# Designing a minibinder for a helical surface of an HD domain-containing protein

This site on an HD domain-containing protein mixes two kinds of chemistry. Aromatic and aliphatic side chains lie beside a run of acidic residues, with an arginine on a nearby loop. Covering a nonpolar group generally favors association, while stripping water from a charge carries a cost, and a binder here faces both within a small area.

Target sequence: MTRDLLRRALTDPGPRPLPGPAADLLTSLDAPPRLAAHLRLVHEVAARLTDWLALAHPAAGFDRTAVLFGAATHDIGKTEHVEELSGPGSRHEQAGYELLLTFGVPEEFARFARTHGDWTQPDIGFADLVVSLADKVWKAKRVPELEQLVVDHLAALGQPPWQVFLDLDEELTRIGADADERLAFQNRYPVD

Starting binder sequence: SMEELEKKVLELMKEKYGGGSPPFLLAKFAFRVMALKYGDPEKTLEAFEKELEFVDRFAKGEVTEEDFEKKVEELKKIFIEAMKEAEEEERLRR

Predicted structure:
């Protein structure tokens, strides 16, 4: 029964499919169906953000495959801290990172699990910021400090910061317009 | 309702400045900031109309890029303060 609901969360139409390796990991861990649905939604937003970046800021350098995998697995530690799926806490961040390393995921792909909730760490790169941003705007949440870090990276490429900010704000608002539909999809699937 | 007001304002601004233009984007951001700050459609519109004076001057080439950057930073500051106040009010109501 639970595996049938997990399979549905991973394959039901609507959101972008997860990368095969991420879906396989969630299946092998018998992840909560709602976690799988959540990861698909954040992954889809990350795909939209990175497509937008390729058009609006082609000089921004980052590994898109790593960002998409990171979005697809950022909350995987909630398989060990299920209470954090619907409640407060950040223990899943370090736990998820360590879990991915145990499965042989390289640092460049696993790092997003430990970085997505805290962009003030000393080794935060632009790819980390993109995953963190996707994890906020999928439900239309705006975080000015995180957004300013993104603006700072993009403005360093040569555009005025005010233009970078206004263009980013427009895209984030457009993404946020679909938040109710994304929440409705997630809510089809149980936590258990 | 605020949603109805926002729709009407954005259509008028898109027609006046052109969708995707810097004046339109500034107007859109300014409206959202005032809506968050005041929560009331009448107060939002009143505050937004004051910001439209600046947007019009920018669209006419009457302000410097430095003045534009200062306006964007002013609006961002108001946005941040309004979000903190909304979060504090939600916490206190529980």
């Amino acid at each position: 029964m639970t595996r049938d609901l997990l399979r549905r969360a991973l394959t039901d139409p609507g959101p972008r499919p997860l990368p095969g390796p991420a879906a396989d990991l969630l299946t092998s861990l018998d992840a909560p169906p709602r976690l799988a649905a959540h990861l698909r939604l954040v992954h889809e937003v990350a795909a939209r953000l990175t497509d937008w970046l390729a058009l609006a800021h082609p000089a921004a350098g980052f590994d898109r495959t790593a960002v998409l995998f990171g979005a697809a697995t950022h909350d995987i530690g909630k398989t060990e801290h299920v209470e954090e799926l619907s409640g407060p806490g950040s223990r899943h961040e370090q736990a998820g990172y360590e879990l991915l390393l145990t499965f042989g995921v390289p640092e460049e792909f696993a790092r997003f699990a430990r970085t997505h909730g805290d962009w003030t760490q000393p080794d935060i790169g632009f790819a980390d910021l993109v995953v963190s941003l996707a994890d906020k705007v999928w439900k239309a949440k705006r975080v000015p400090e995180l957004e300013q870090l993104v603006v700072d990276h993009l403005a360093a490429l040569g555009q005025p910061p005010w233009q970078v900010f206004l263009d980013l704000d427009e895209e984030l608002t457009r993404i946020g317009a679909d938040a109710d539909e994304r929440l409705a999809f997630q809510n089809r699937y149980p936590v258990d | 309702s605020m949603e109805e007001l926002e729709k009407k304002v954005l259509e008028l601004m898109k027609e006046k400045y052109g969708g995707g233009s810097p004046p339109f984007l500034l107007a859109k951001f300014a409206f959202r900031v005032m809506a968050l700050k005041y929560g009331d459609p009448e107060k939002t519109l009143e505050a937004f109309e004051k910001e439209l004076e600046f947007v019009d001057r920018f669209a006419k080439g009457e302000v410097t890029e430095e003045d534009f950057e200062k306006k964007v930073e002013e609006l961002k500051k108001i946005f941040i303060e309004a979000m903190k106040e909304a979060e504090e009010e939600e916490r206190l109501r529980r």

All structures here are predicted, and the binding outcomes are computed from them rather than measured.

The binder has 94 residues, so every residue numbered above 100 belongs to the target. Binder helices 2 and 4 face the target's nonpolar W162, F165 and L166 and its acidic D169 and E170. Each design is compared with the parent, the best design up to that point.

## The nonpolar patch: W162, F165 and L166

The first design pairs E65D with F68Y, both in helix 4. In the parent, E65 lies against target W162 and hydrogen-bonds to it, while F68 touches W162 and L166. What the pair does to predicted binding is weaken it greatly, and neither substitution is kept. The variant cannot be placed reliably on the target. A shorter acid may fall short of W162, and a tyrosine hydroxyl may be awkward to bury, but this design cannot separate the two effects.

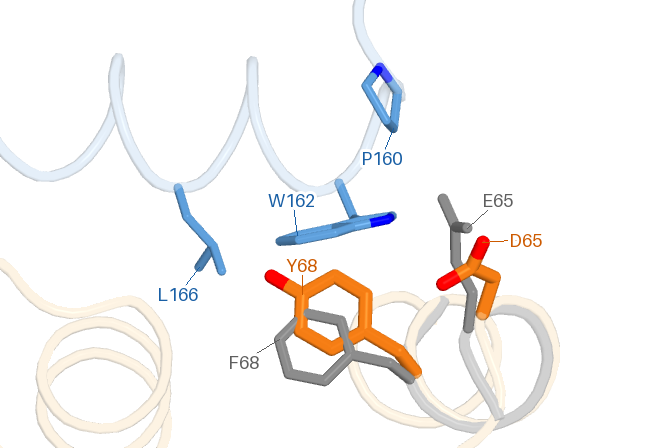
E65D and F68Y, laid onto the parent's pose near target P160, W162 and L166, with old side chains in gray, new ones in orange and target residues in blue. Throughout, dashed lines are the polar contacts of just the one model drawn; the text goes by what most predictions agree on, which may be fewer bonds.

L25D puts an acid in helix 2, where leucine rests against target L166. The substitution reduces predicted affinity for the target, so L25 stays. No dependable binding arrangement emerges. Aspartate probably gives up nonpolar contact while bringing negative charge toward an already acidic surface.

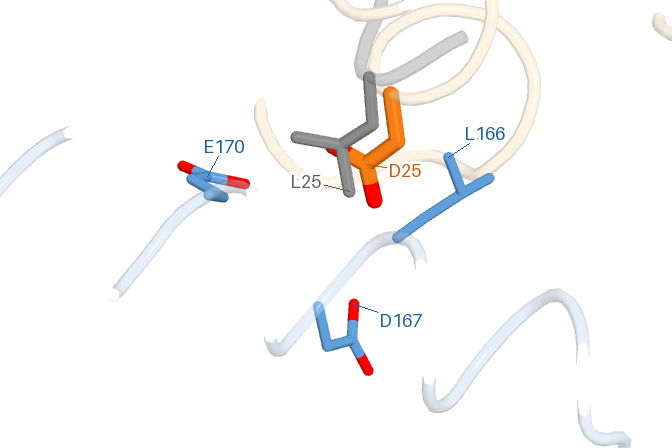
L25D with target L166, D167 and E170.

V72M lengthens a helix 4 side chain that touches target W162. Predicted affinity for V72M is compromised, and the parent stands. The placement of this variant is uncertain, but one reading is that the space beside the tryptophan suits compact valine better than a long, flexible chain.

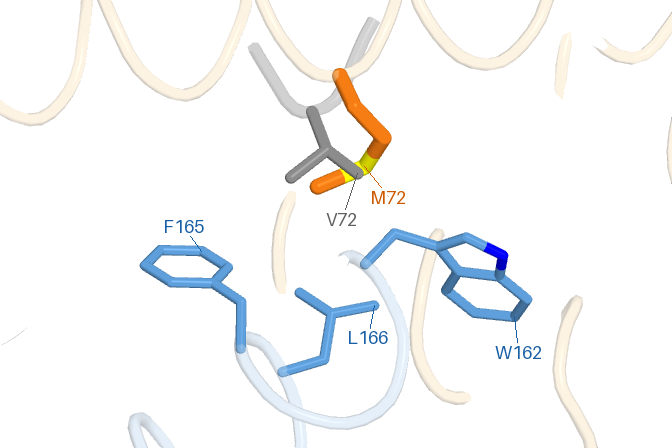
V72M with target W162, F165 and L166.

K76I replaces a helix 4 lysine that hydrogen-bonds to target Q148 and lies along F165. K76I makes a worse binder in the prediction and is dropped. The complex is too uncertain to show new contacts. Isoleucine cannot form the hydrogen bond, and its branched shape may also fit F165 less well than lysine's extended chain.

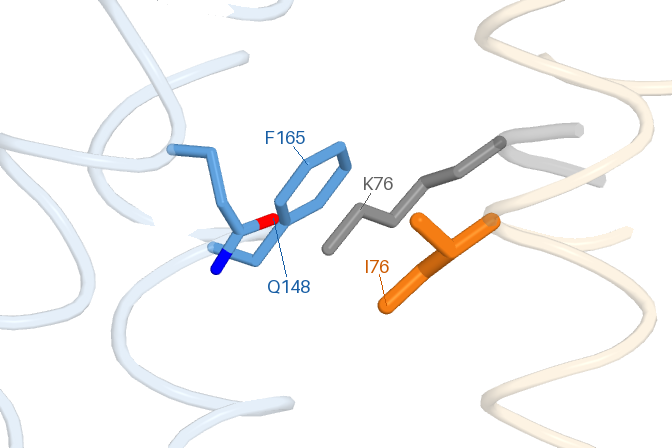
K76I with target Q148 and F165.

## The charged rim and the adjoining patch

F79R exchanges a helix 4 phenylalanine, which leans on target R142, for arginine. Here is the call for F79R: predicted binding is sharply up, and this design becomes the parent. R79 forms a salt bridge with target D169, while binder R32 loses its own bridge to that residue. The new charge also sits near the positive R142. Arginine plausibly suits this polar edge better than an aromatic ring, though an exchange of bridges does not fully explain so large a gain.

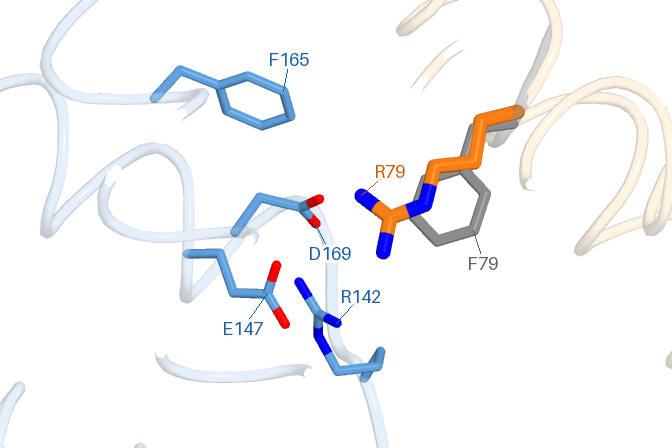
F79R with target R142, E147, F165 and D169.

V72D introduces an acid where the parent's valine now touches both W162 and F165 of the target. What V72D does to modelled binding is weaken it severely, so valine remains. No reliable complex is obtained. Burying a carboxylate between aromatic rings is likely to be costly, and together with V72M this suggests that both size and polarity matter here.

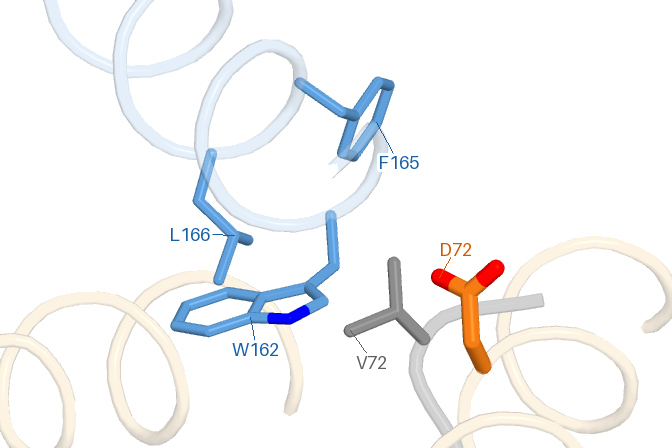
V72D, laid onto the parent's pose, with target W162, F165 and L166.

L10R lies in helix 1, where the leucine makes no consistent contact with the target. The substitution enhances predicted affinity and joins F79R in the parent. R10 has no consistent target contact either, but binder R32 regains its salt bridge with D169. The effect may be indirect, through a small shift of the helices or a more positive binder facing an acidic site.

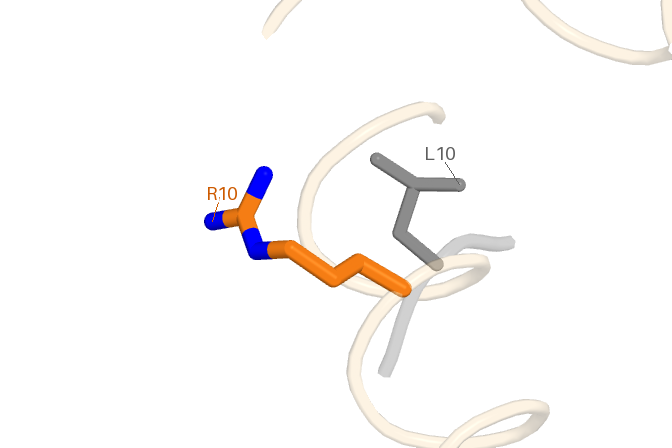
L10R, with no target residue close enough to be drawn.

K28M removes the charge from a helix 2 position that forms a salt bridge with target E170. Computed affinity for K28M is improved, and the substitution is carried forward. M28 only grazes E170, which now pairs with binder R10. Removing the lysine may let that arginine reach the acid, so the benefit could depend on L10R already being present.

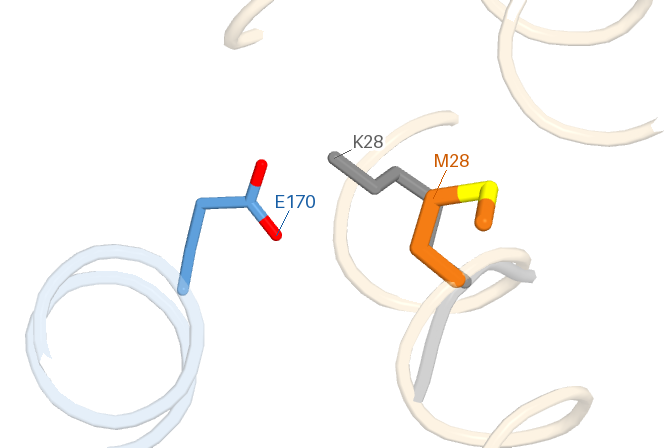
K28M with target E170.

L25M alters the helix 2 leucine, which in this parent contacts target L166 and E170. L25M gives a worse predicted binder and is set aside. Methionine keeps the contact with L166 but loses the one with E170. Since aspartate also does worse here, the position seems to favor leucine's branched shape as well as its nonpolar character.

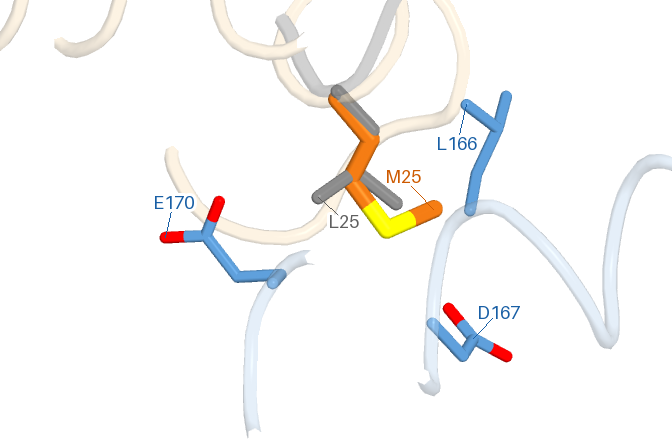
L25M with target L166, D167 and E170.

K76D reverses the charge of the helix 4 lysine that reaches target Q148 and F165. The call for K76D is that predicted binding is down, and lysine is retained. D76 still touches F165, but the hydrogen bond to Q148 is gone, as is the bridge from binder R79 to D169. An acid about one helical turn from R79 may draw that arginine away from its partner.

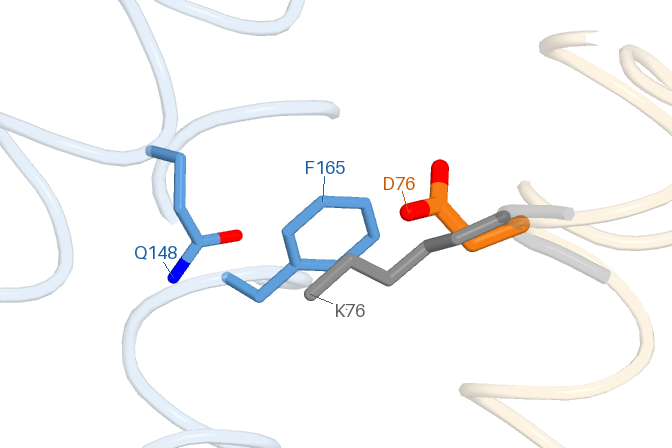
K76D with target Q148 and F165.

R32H changes a helix 2 arginine that bridges to target D169 and E170, and that both touches and hydrogen-bonds to T173. What R32H does to computed binding is weaken it markedly, leaving the parent in place. H32 only brushes L166 and D169. Elsewhere, binder E65 no longer lies against W162, and R79 gains a bridge to E147. Histidine, shorter and mostly uncharged, probably cannot replace arginine's network of polar contacts.

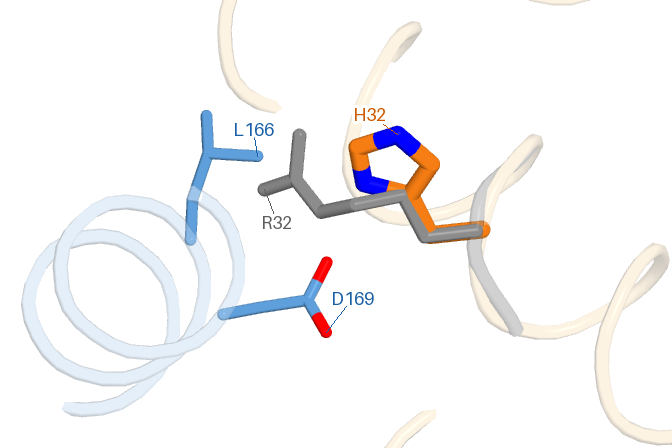
R32H, with the parent binder laid onto the new pose, beside target L166 and D169.

## Around W162 and along the target helix

F68I and E69Q come together in helix 4, where F68 contacts target W162 and L166 and E69 rests against W162. The paired substitutions enhance predicted affinity, and both enter the parent. I68 touches only W162, while Q69 keeps its contact with that residue and adds a hydrogen bond to its backbone. Binder L25 now also meets D167, L26 meets L166, and F58 in helix 3 meets W162. A smaller side chain at 68 and a neutral amide at 69 may let the surfaces settle closer, but neither can be credited alone.

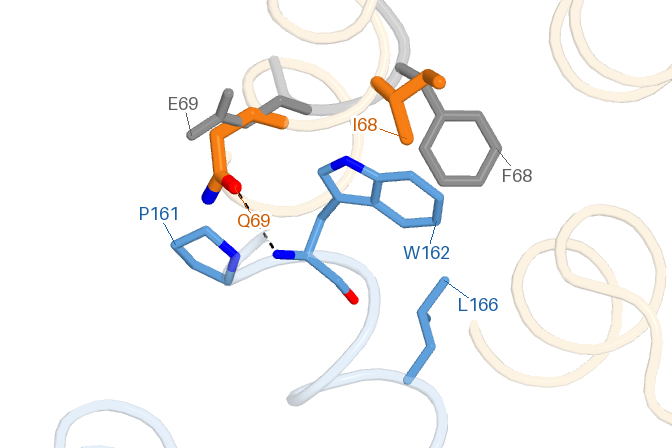
F68I and E69Q with target P161, W162 and L166.

R32S puts a small polar residue in place of the helix 2 arginine that engages target D169, E170 and T173. Predicted affinity for R32S is heavily compromised, so arginine stays. Serine makes no lasting contact with the target. As with histidine, the likely cause is the combined loss of reach and positive charge.

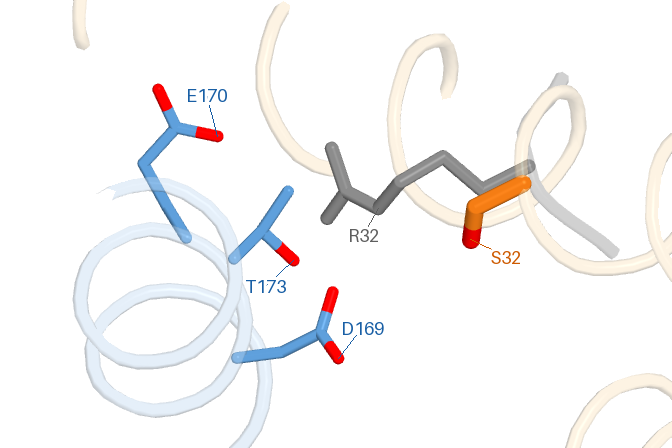
R32S with target D169, E170 and T173.

I68Y returns an aromatic ring to the helix 4 position where isoleucine touches target W162. I68Y is a worse binder as modelled and is not kept. Tyrosine reaches both W162 and L166, but binder P22 loses contact with W162 and V72 with L166. The bulkier side chain may hold its neighbors off the target. This fits the earlier result for E65D with F68Y, without showing that tyrosine alone causes that loss.

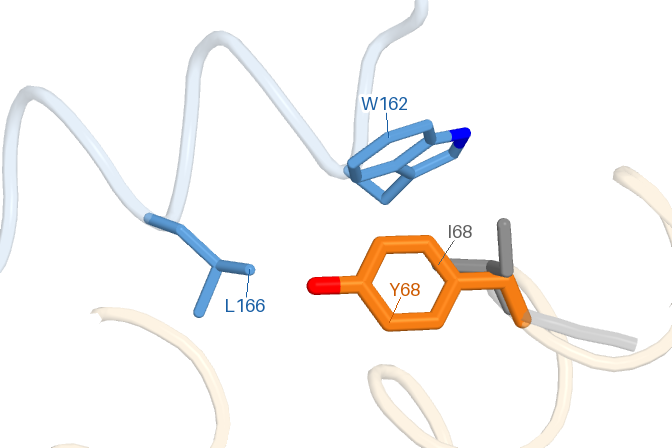
I68Y with target W162 and L166.

K76M swaps the helix 4 lysine, still bonded to target Q148 and lying along F165, for an uncharged chain of similar length. Here the call is that predicted binding is about flat, and the parent keeps K76. Methionine holds the F165 contact without the Q148 hydrogen bond, and binder R79 gains a bridge to E147. The hydrogen bond thus appears dispensable in this setting, perhaps offset by the new bridge. Set beside isoleucine and aspartate, each tried in an earlier parent, the result suggests a preference for a long, unbranched side chain.

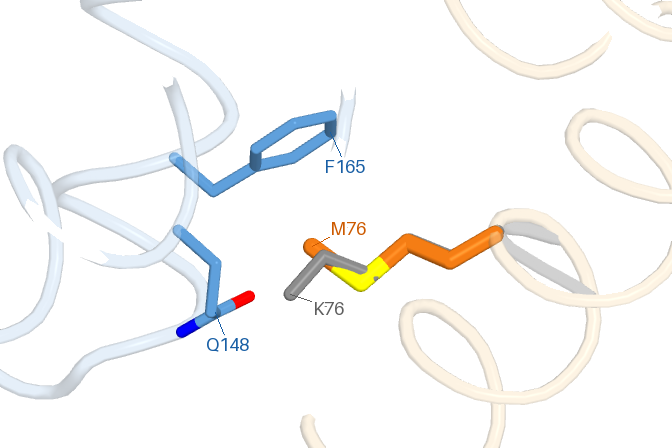
K76M with target Q148 and F165.

## The interface as a whole

The best design carries L10R, K28M, F68I, E69Q and F79R. It is predicted to bind far better than the starting design, and its interface is modelled with confidence.

Final binder sequence: SMEELEKKVRELMKEKYGGGSPPFLLAMFAFRVMALKYGDPEKTLEAFEKELEFVDRFAKGEVTEEDIQKKVEELKKIRIEAMKEAEEEERLRR

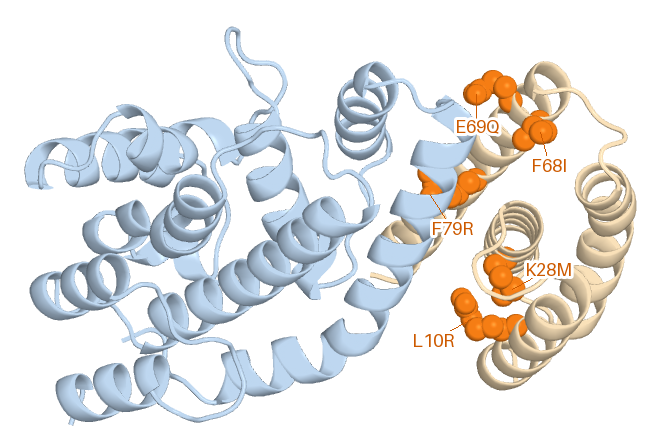
The whole final complex, with the target in pale blue, the binder in pale orange and the side chains that differ from the start as orange spheres.

The predictions favor a close, largely nonpolar cover over target W162, F165 and L166. Binder L25 and V72 do better than the replacements tried, and I68 with Q69 is favored as a pair beside the tryptophan. Position 76 suits a long chain, lysine or methionine, along F165. P22, L26, F29, F58, E65, I80 and M83 complete this face and its extension toward target P144, although none is varied on its own.

At the acidic rim, the predictions favor arginines: R32 spanning target D169, E170 and T173, R79 pairing with D169, and R10 reaching E170 when position 28 is methionine. They argue against acids at binder positions 25, 72 and 76, methionine at 25 or 72, tyrosine at 68, and shorter, uncharged side chains at 32.